A protein surface that mixes hydrophobic side chains with charges and polar groups poses an awkward problem: a binder must cover the greasy parts without stripping water from polar atoms that then find no partner. The site considered here, on a DUF3791 domain-containing protein from Bacteroidales, was such a surface, formed mostly from helices and a short loop. The binder was a 119-residue nanobody. All structures and binding effects described here were predicted by computation, and none was measured in an experiment.

Target sequence: MSQKERATEFVVFCIENLADRLGVPGSVIFNKLNSIGAISGFLYPSYESLHTQSKEYILDEIQTYISSHNLSIKL

Starting nanobody sequence: QVQLQESGGGLVQPGGSLRLSCAASGFTVGDYLMSWVRQAPGEGREWVSSISERGGDTYYADSVKGRFTIARDNVKNTLYLLMDSLKSDDTAVYYCARVDLSPRGRTSWGQGTQVTVSS

This is the structural model for those sequences.
């Protein structure tokens, strides 16, 4: 399996597990992440450093990223 | 203190309609992704619908698409679920949920309102 394929599996893992944590389907999480550019701008570039971390740590980091970008959209 | 109070459930015939309300206090509904989730007896919770913060993007489970409408009223600080063409499979307790995307944020749940669709 290529490194790009492994990173893609990691991205799917992140989306599905954050969806489970928050009680929404993966499509809702994907659309939110995509709207702030987090798929290509955060998850893929962070694969090497994040994929070895705990699930809880990874999900907390994603929520931190969302929070820092979400508020700027409205203001 | 965050509070969510659902109302508007009841007994309705197949093909009927109901409007569920979720009165929120302790936060502004427009600042959060809000959801409706239901639970039938002996089943796990099933996501029904969500509405995004601010922008109003709406999402529906395939099982309810075209029949249910999620809406919010920022003046009354209330979330709604308009349910049309109800079927027996829609029988469940319906919960309002606030999804907190902030660091360490988790979902907050209401007490639920019973919807029963029976012929």
């Amino acid at each position: 399996m290529s490194q790009k394929e492994r990173a893609t599996e990691f991205v799917v893992f992140c989306i599905e597990n954050l969806a489970d944590r928050l009680g929404v389907p993966g499509s809702v999480i994907f659309n939110k992440l995509n709207s702030i550019g987090a798929i290509s701008g955060f998850l893929y570039p962070s694969y090497e450093s994040l994929h070895t971390q705990s699930k809880e740590y990874i999900l907390d980091e994603i929520q931190t990223y969302i929070s820092s970008h979400n508020l700027s959209i409205k203001l | 203190q965050v509070q969510l109070q659902e109302s508007g459930g009841g007994l309705v015939q197949p093909g009927g309609s109901l409007r569920l309300s979720c009165a929120a206090s302790g936060f502004t509904v427009g600042d959060y992704l809000m959801s409706w989730v239901r639970q039938a007896p002996g089943e796990g919770r099933e996501w029904v619908s969500s509405i995004s913060e601010r922008g109003g993007d709406t999402y529906y489970a395939d099982s309810v698409k075209g029949r249910f409408t999620i809406a919010r009223d920022n003046v009354k600080n209330t979330l709604y679920l308009l349910m049309d063409s109800l079927k027996s499979d829609d029988t469940a307790v319906y919960y309002c949920a606030r999804v907190d995307l902030s660091p360490r944020g988790r979902t907050s749940w209401g007490q639920g309102t019973q919807v029963t669709v029976s012929s």

In the starting model, most contacts came from the nanobody's third binding loop, CDR3. Its Val99 rested against target Leu22, Leu101 against target Lys32 and Ile66, and Pro103 against target Thr64 and Ser67. The backbone of binder Asp100, Ser102 and Gly105 hydrogen-bonded to target Gln63. Binder Arg106 lay against target Arg21, and binder Thr107 hydrogen-bonded to the backbone of target Leu22. In CDR2, Glu53 formed a salt bridge with target Lys32 and Tyr59 covered target Val28 and Asn31, while framework Trp47 met target Pro25.

Each mutant carried a single mutation and was compared with its parent, the best design up to that point.

All told, the Glu53→His mutant was predicted to bind the target more weakly. Glutamate had offered a negative charge to target Lys32, which the mostly neutral histidine could not do. The mutant could not be placed reliably on the target, so the loss of that pairing was a plausible cause but only an inference. The parent was kept.

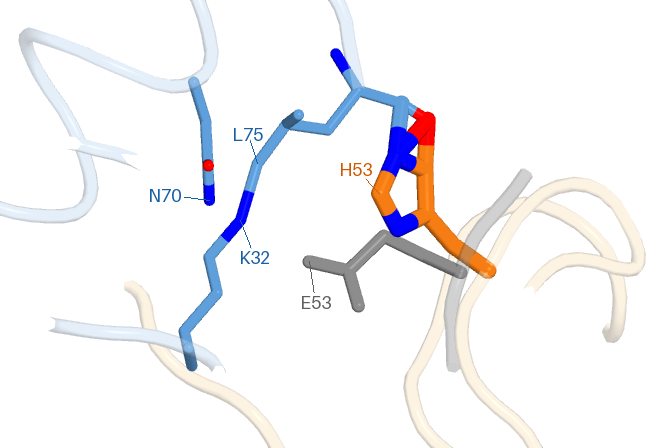
Glu53→His is shown with target Lys32, Asn70 and Leu75, with the old side chain in gray, the new one in orange and target residues in blue. Only one of the repeated predictions is pictured each time, with dashes for its possible hydrogen bonds; the discussion ignores those that don't recur across predictions.

For binding to the target, Glu53→Thr was computed to be detrimental. Threonine could in principle accept a hydrogen bond, but its short, uncharged side chain could not reproduce the salt bridge to target Lys32. Again no trustworthy binding arrangement emerged, and glutamate stayed.

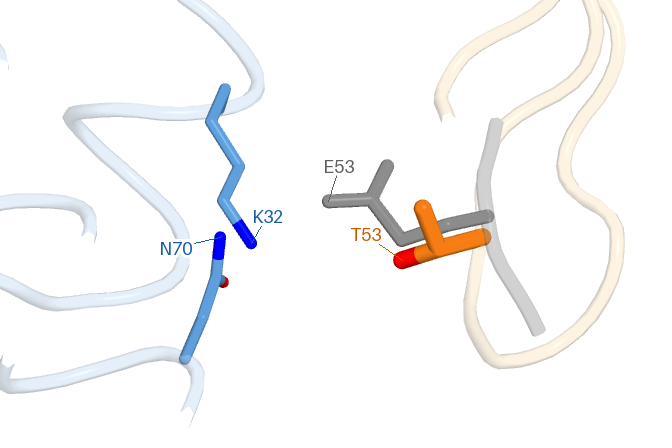
Glu53→Thr is shown with target Lys32 and Asn70.

The predicted binding call for Glu53→Asp was a gain. Aspartate preserved the salt bridge with target Lys32 and added a hydrogen bond to target Asn70. Being one methylene shorter, it may have positioned the same charge better, with less flexibility to surrender on binding. This mutant became the parent.

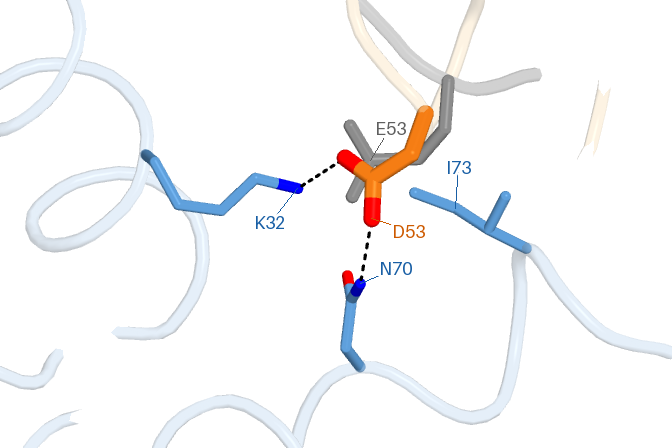
Glu53→Asp is shown with target Lys32, Asn70 and Ile73.

Overall, the Arg106→Asn mutant was expected to bind more weakly. Arginine had sat close to the like charge of target Arg21, an apparent flaw, but it had also packed against that residue, whereas asparagine found no lasting contact. Elsewhere, the backbone bonds from binder Asp100 and Gly105 to target Gln63 disappeared, as did the contact of binder Pro103 with target Ser67. New hydrogen bonds from binder Tyr59 to target Asn31 and from the binder's Leu101 backbone to target Gln63 apparently did not compensate, and the mutation was dropped.

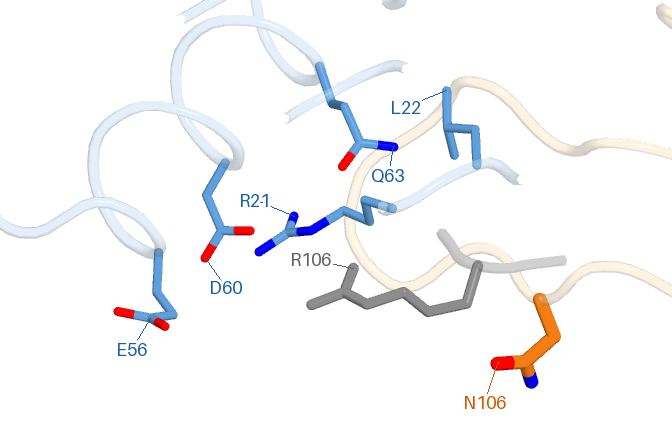
Arg106→Asn is shown with target Arg21, Leu22, Glu56, Asp60 and Gln63.

For predicted binding, Asp53→Arg was severely detrimental. The acid that had engaged target Lys32 and Asn70 gave way to a long, positive side chain, probably turning attraction to the lysine into repulsion. The modelled complex was too uncertain to confirm this. Aspartate was retained.

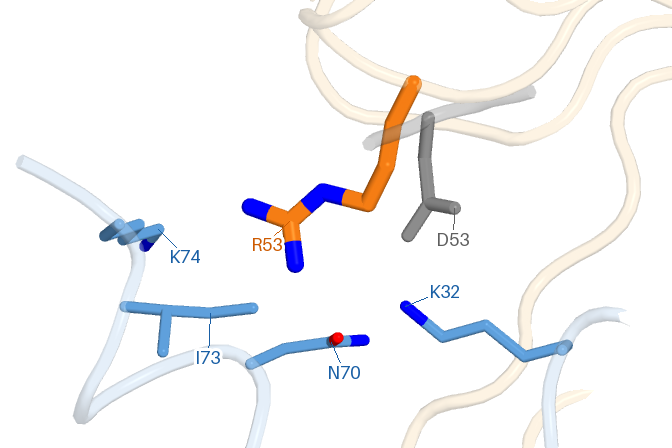
Asp53→Arg is shown with target Lys32, Asn70, Ile73 and Lys74.

The computed verdict on Leu101→Phe was a gain in binding. Leucine had touched target Lys32 and Ile66, and phenylalanine kept those contacts while also reaching target Leu22 and Ile29. The larger ring probably filled this hydrophobic patch more completely, with the hydrocarbon stem of the lysine serving as part of its wall. The improvement came even though binder Asp53 lost its hydrogen bond to target Asn70. Phe101 joined Asp53 in the new parent.

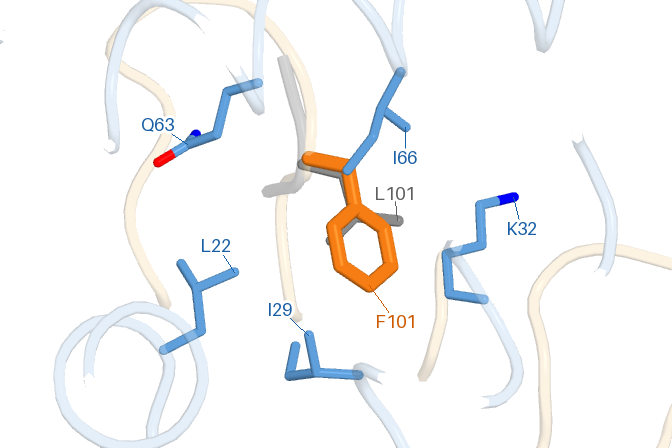
Leu101→Phe is shown with target Leu22, Ile29, Lys32, Gln63 and Ile66.

All told, the Arg106→Tyr mutant was predicted to bind far more weakly. In this parent, the arginine both lay against target Arg21 and formed a salt bridge with target Asp60. Tyrosine kept neither interaction and only grazed target Leu22. A rigid, neutral ring seemed a poor substitute for a flexible, charged chain, and the parent stood.

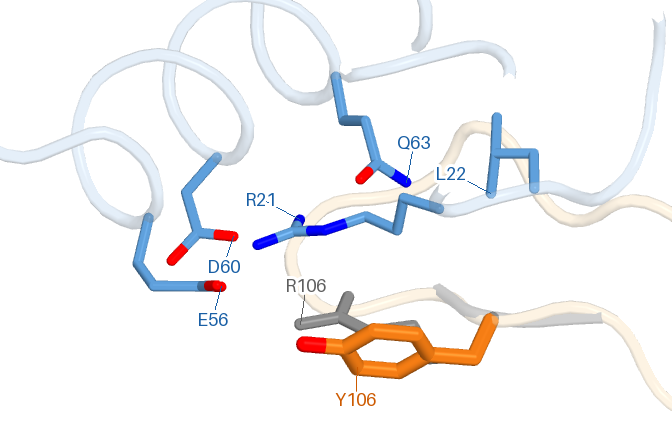
Arg106→Tyr is shown with target Arg21, Leu22, Glu56, Asp60 and Gln63.

For binding to the target, Ser102→Leu was modelled as strongly detrimental. The backbone hydrogen bond to target Gln63 was present before and after, so the contacts did not explain the drop. A small polar residue may have suited the loop's shape better than a bulky hydrophobic one. Serine was kept.

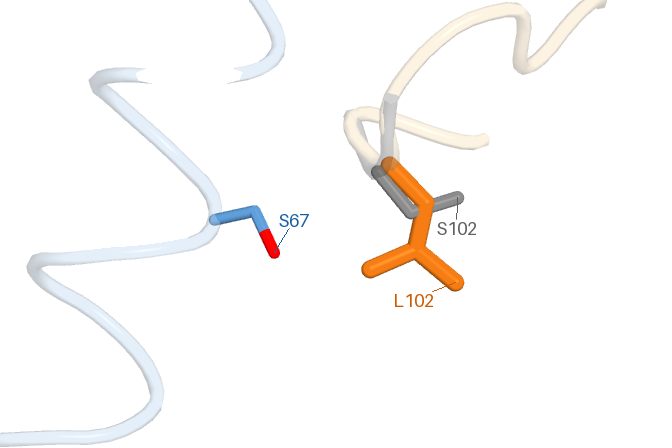
Ser102→Leu is shown with target Ser67.

The predicted binding call for Thr107→Leu was a loss. Threonine had hydrogen-bonded to the backbone of target Leu22, whereas leucine, lacking a hydroxyl, simply leaned against that residue. Binder Phe101 also gained a backbone bond to target Gln63 but lost touch with target Ile29. Nonpolar contact at position 107 apparently did not repay what was given up, so threonine remained.

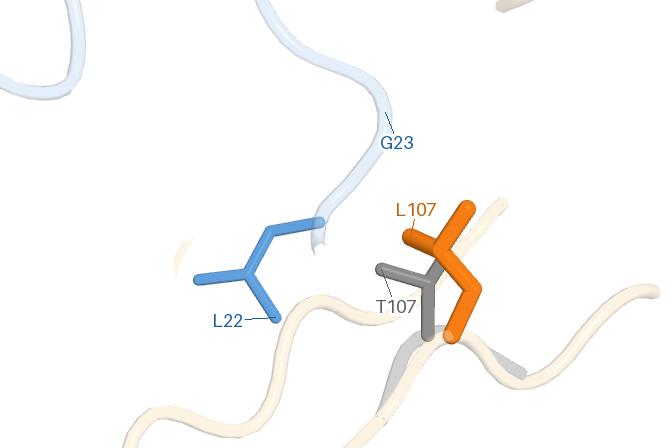
Thr107→Leu is shown with target Leu22 and Gly23.

On balance, the Gly105→Gln mutant was computed to bind more weakly. Its backbone bond to target Gln63 survived, but neighboring contacts shifted. Binder Phe101 gained a backbone bond to Gln63 and left target Ile29, while binder Pro103 exchanged contact with target Ser67 for contact with Gln63. Glycine's unusual backbone freedom may have let the loop settle in a way that glutamine could not. The mutation was discarded.

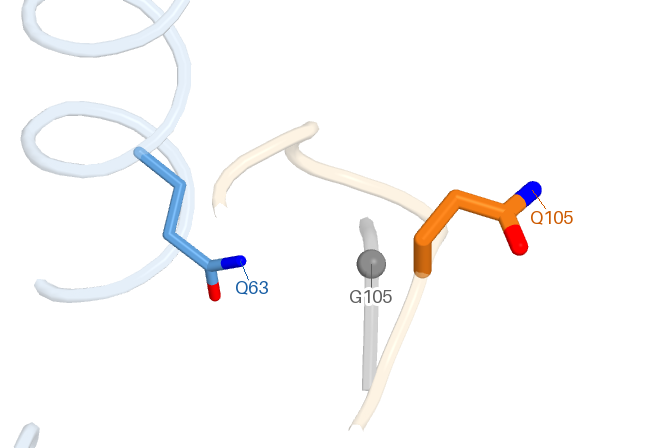
Gly105→Gln is shown with target Gln63.

For predicted binding, Arg54→Glu was essentially neutral. This CDR2 arginine had hydrogen-bonded to the backbone of target Asn70 and rested against target Ile73 and Lys74, while glutamate only brushed target Lys32, Asn70 and Ile73. Either the old contacts were worth little, or a negative charge near the target's lysines offset their loss. With no clear benefit, the parent was unchanged.

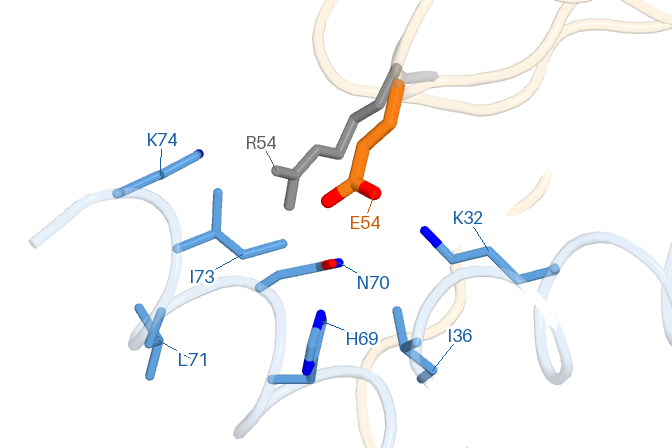
Arg54→Glu is shown with target Lys32, Ile36, His69, Asn70, Leu71, Ile73 and Lys74.

The computed result for Arg106→Leu was a loss of binding. Leucine made no persistent contact where arginine had engaged target Arg21 and Asp60, and the backbone bond from binder Gly105 to target Gln63 also vanished. Polar, aromatic and aliphatic replacements had each fallen short, suggesting that arginine's reach and charge were worth more than any repulsion from Arg21 cost. It stayed in place.

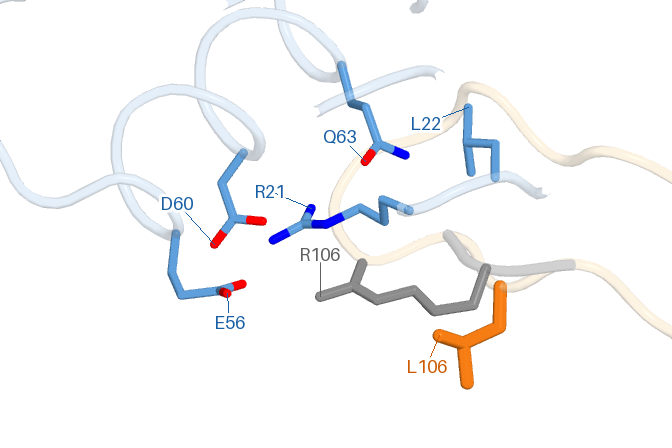
Arg106→Leu is shown with target Arg21, Leu22, Glu56, Asp60 and Gln63.

All told, the Pro103→Tyr mutant was predicted to bind the target more strongly. Proline had rested on target Thr64 and Ser67. Tyrosine kept the Thr64 contact, and its backbone hydrogen-bonded to Ser67 and to the backbone of target Gln63. Binder Phe101 gained a backbone bond to Gln63 as well, this time without giving up target Ile29. Replacing proline freed a backbone NH and relaxed a constraint on the loop, so the benefit may have owed as much to the main chain as to the aromatic ring. Tyr103 was carried forward with Asp53 and Phe101.

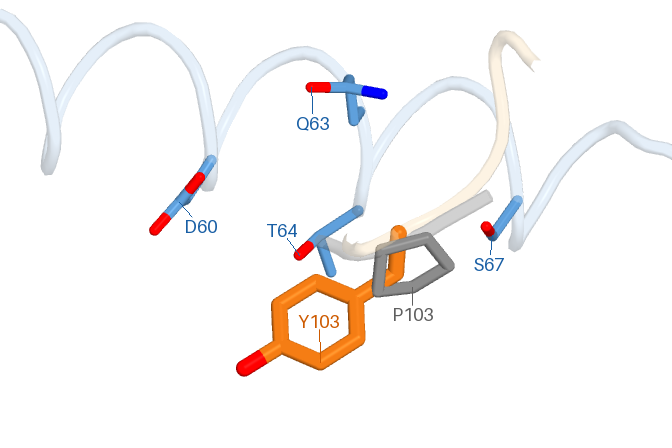
Pro103→Tyr is shown with target Asp60, Gln63, Thr64 and Ser67.

For binding to the target, Gly30→Arg was expected to be about neutral. Neither residue at this CDR1 position made a stable contact with the target, which probably explained why so large a change in size and charge mattered so little. It was not adopted.

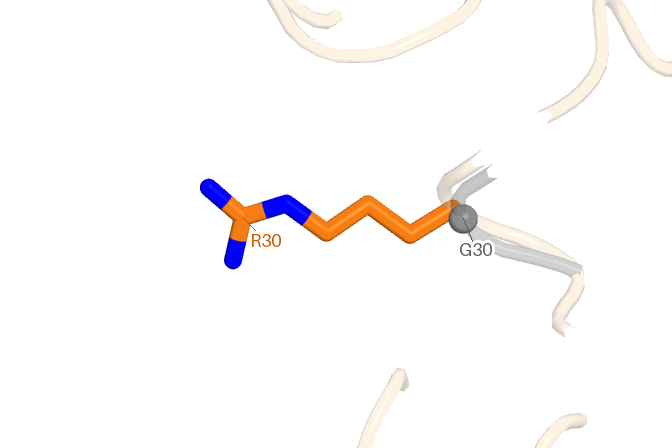
Gly30→Arg is shown with no target residue near enough to be drawn.

The predicted binding call for Arg104→Asn was no appreciable change. Arginine had only skimmed target Gln63, and asparagine held no steady contact. Although it sat in the middle of CDR3, this side chain seemed to contribute little, and the parent was kept.

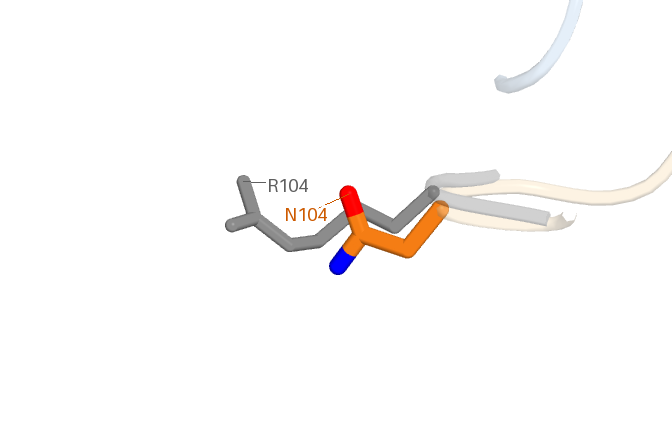
Arg104→Asn is shown with no target residue close enough to appear.

Overall, the Asp53→Val mutant was modelled as binding more weakly. Valine gave up the salt bridge to target Lys32 and made only glancing contact with target Lys74. Together with the histidine, threonine and arginine mutants, this pointed to negative charge as the property that mattered at position 53. Aspartate was retained.

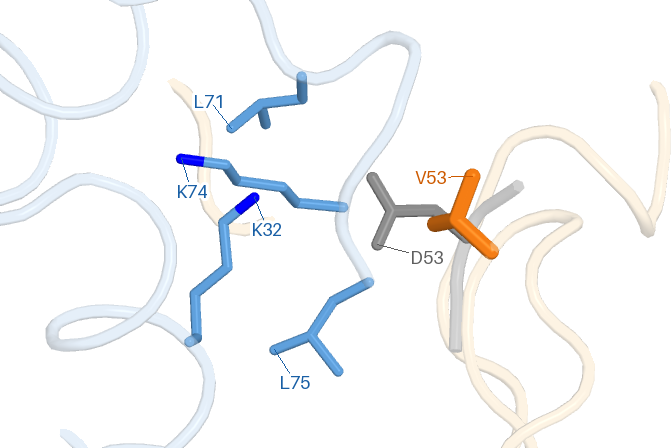
Asp53→Val is shown with target Lys32, Leu71, Lys74 and Leu75.

The best design overall combined Glu53→Asp, Leu101→Phe and Pro103→Tyr. It was predicted to bind far better than the starting nanobody, and its interface was modelled with confidence.

Final nanobody sequence: QVQLQESGGGLVQPGGSLRLSCAASGFTVGDYLMSWVRQAPGEGREWVSSISDRGGDTYYADSVKGRFTIARDNVKNTLYLLMDSLKSDDTAVYYCARVDFSYRGRTSWGQGTQVTVSS

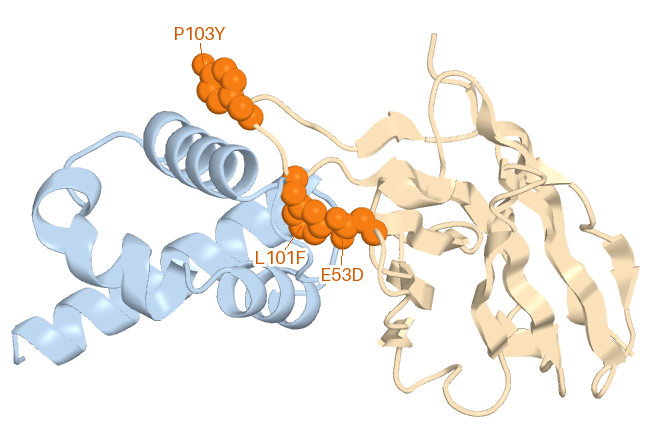
The whole final complex is shown with the target in pale blue, the binder in pale orange and the side chains that differ from the start as orange spheres.

The predictions favored a binder with an acid at position 53, preferably aspartate, to pair with target Lys32, and a large hydrophobic residue at 101, here phenylalanine, to span target Leu22, Ile29, Lys32 and Ile66. They also favored a CDR3 backbone able to hydrogen-bond around target Gln63, with serine at 102, tyrosine in place of proline at 103 and glycine at 105. Threonine was preferred at 107, where it bonded to the backbone of target Leu22. Arginine was preferred at 106 despite its closeness to target Arg21, although its salt bridge to target Asp60 came and went and was absent from the final model. Binder Leu33, Trp47, Tyr59 and Val99 completed the packing against the target stretch from Leu22 to Asn31, but they were never varied.

The mutations tried at binder positions 30, 54 and 104 made little predicted difference. What the predictions counseled against was a neutral or, especially, a positive residue at 53, leucine at 102 or 107, glutamine in place of the glycine at 105, and removing Arg106 merely because it sat beside a like charge.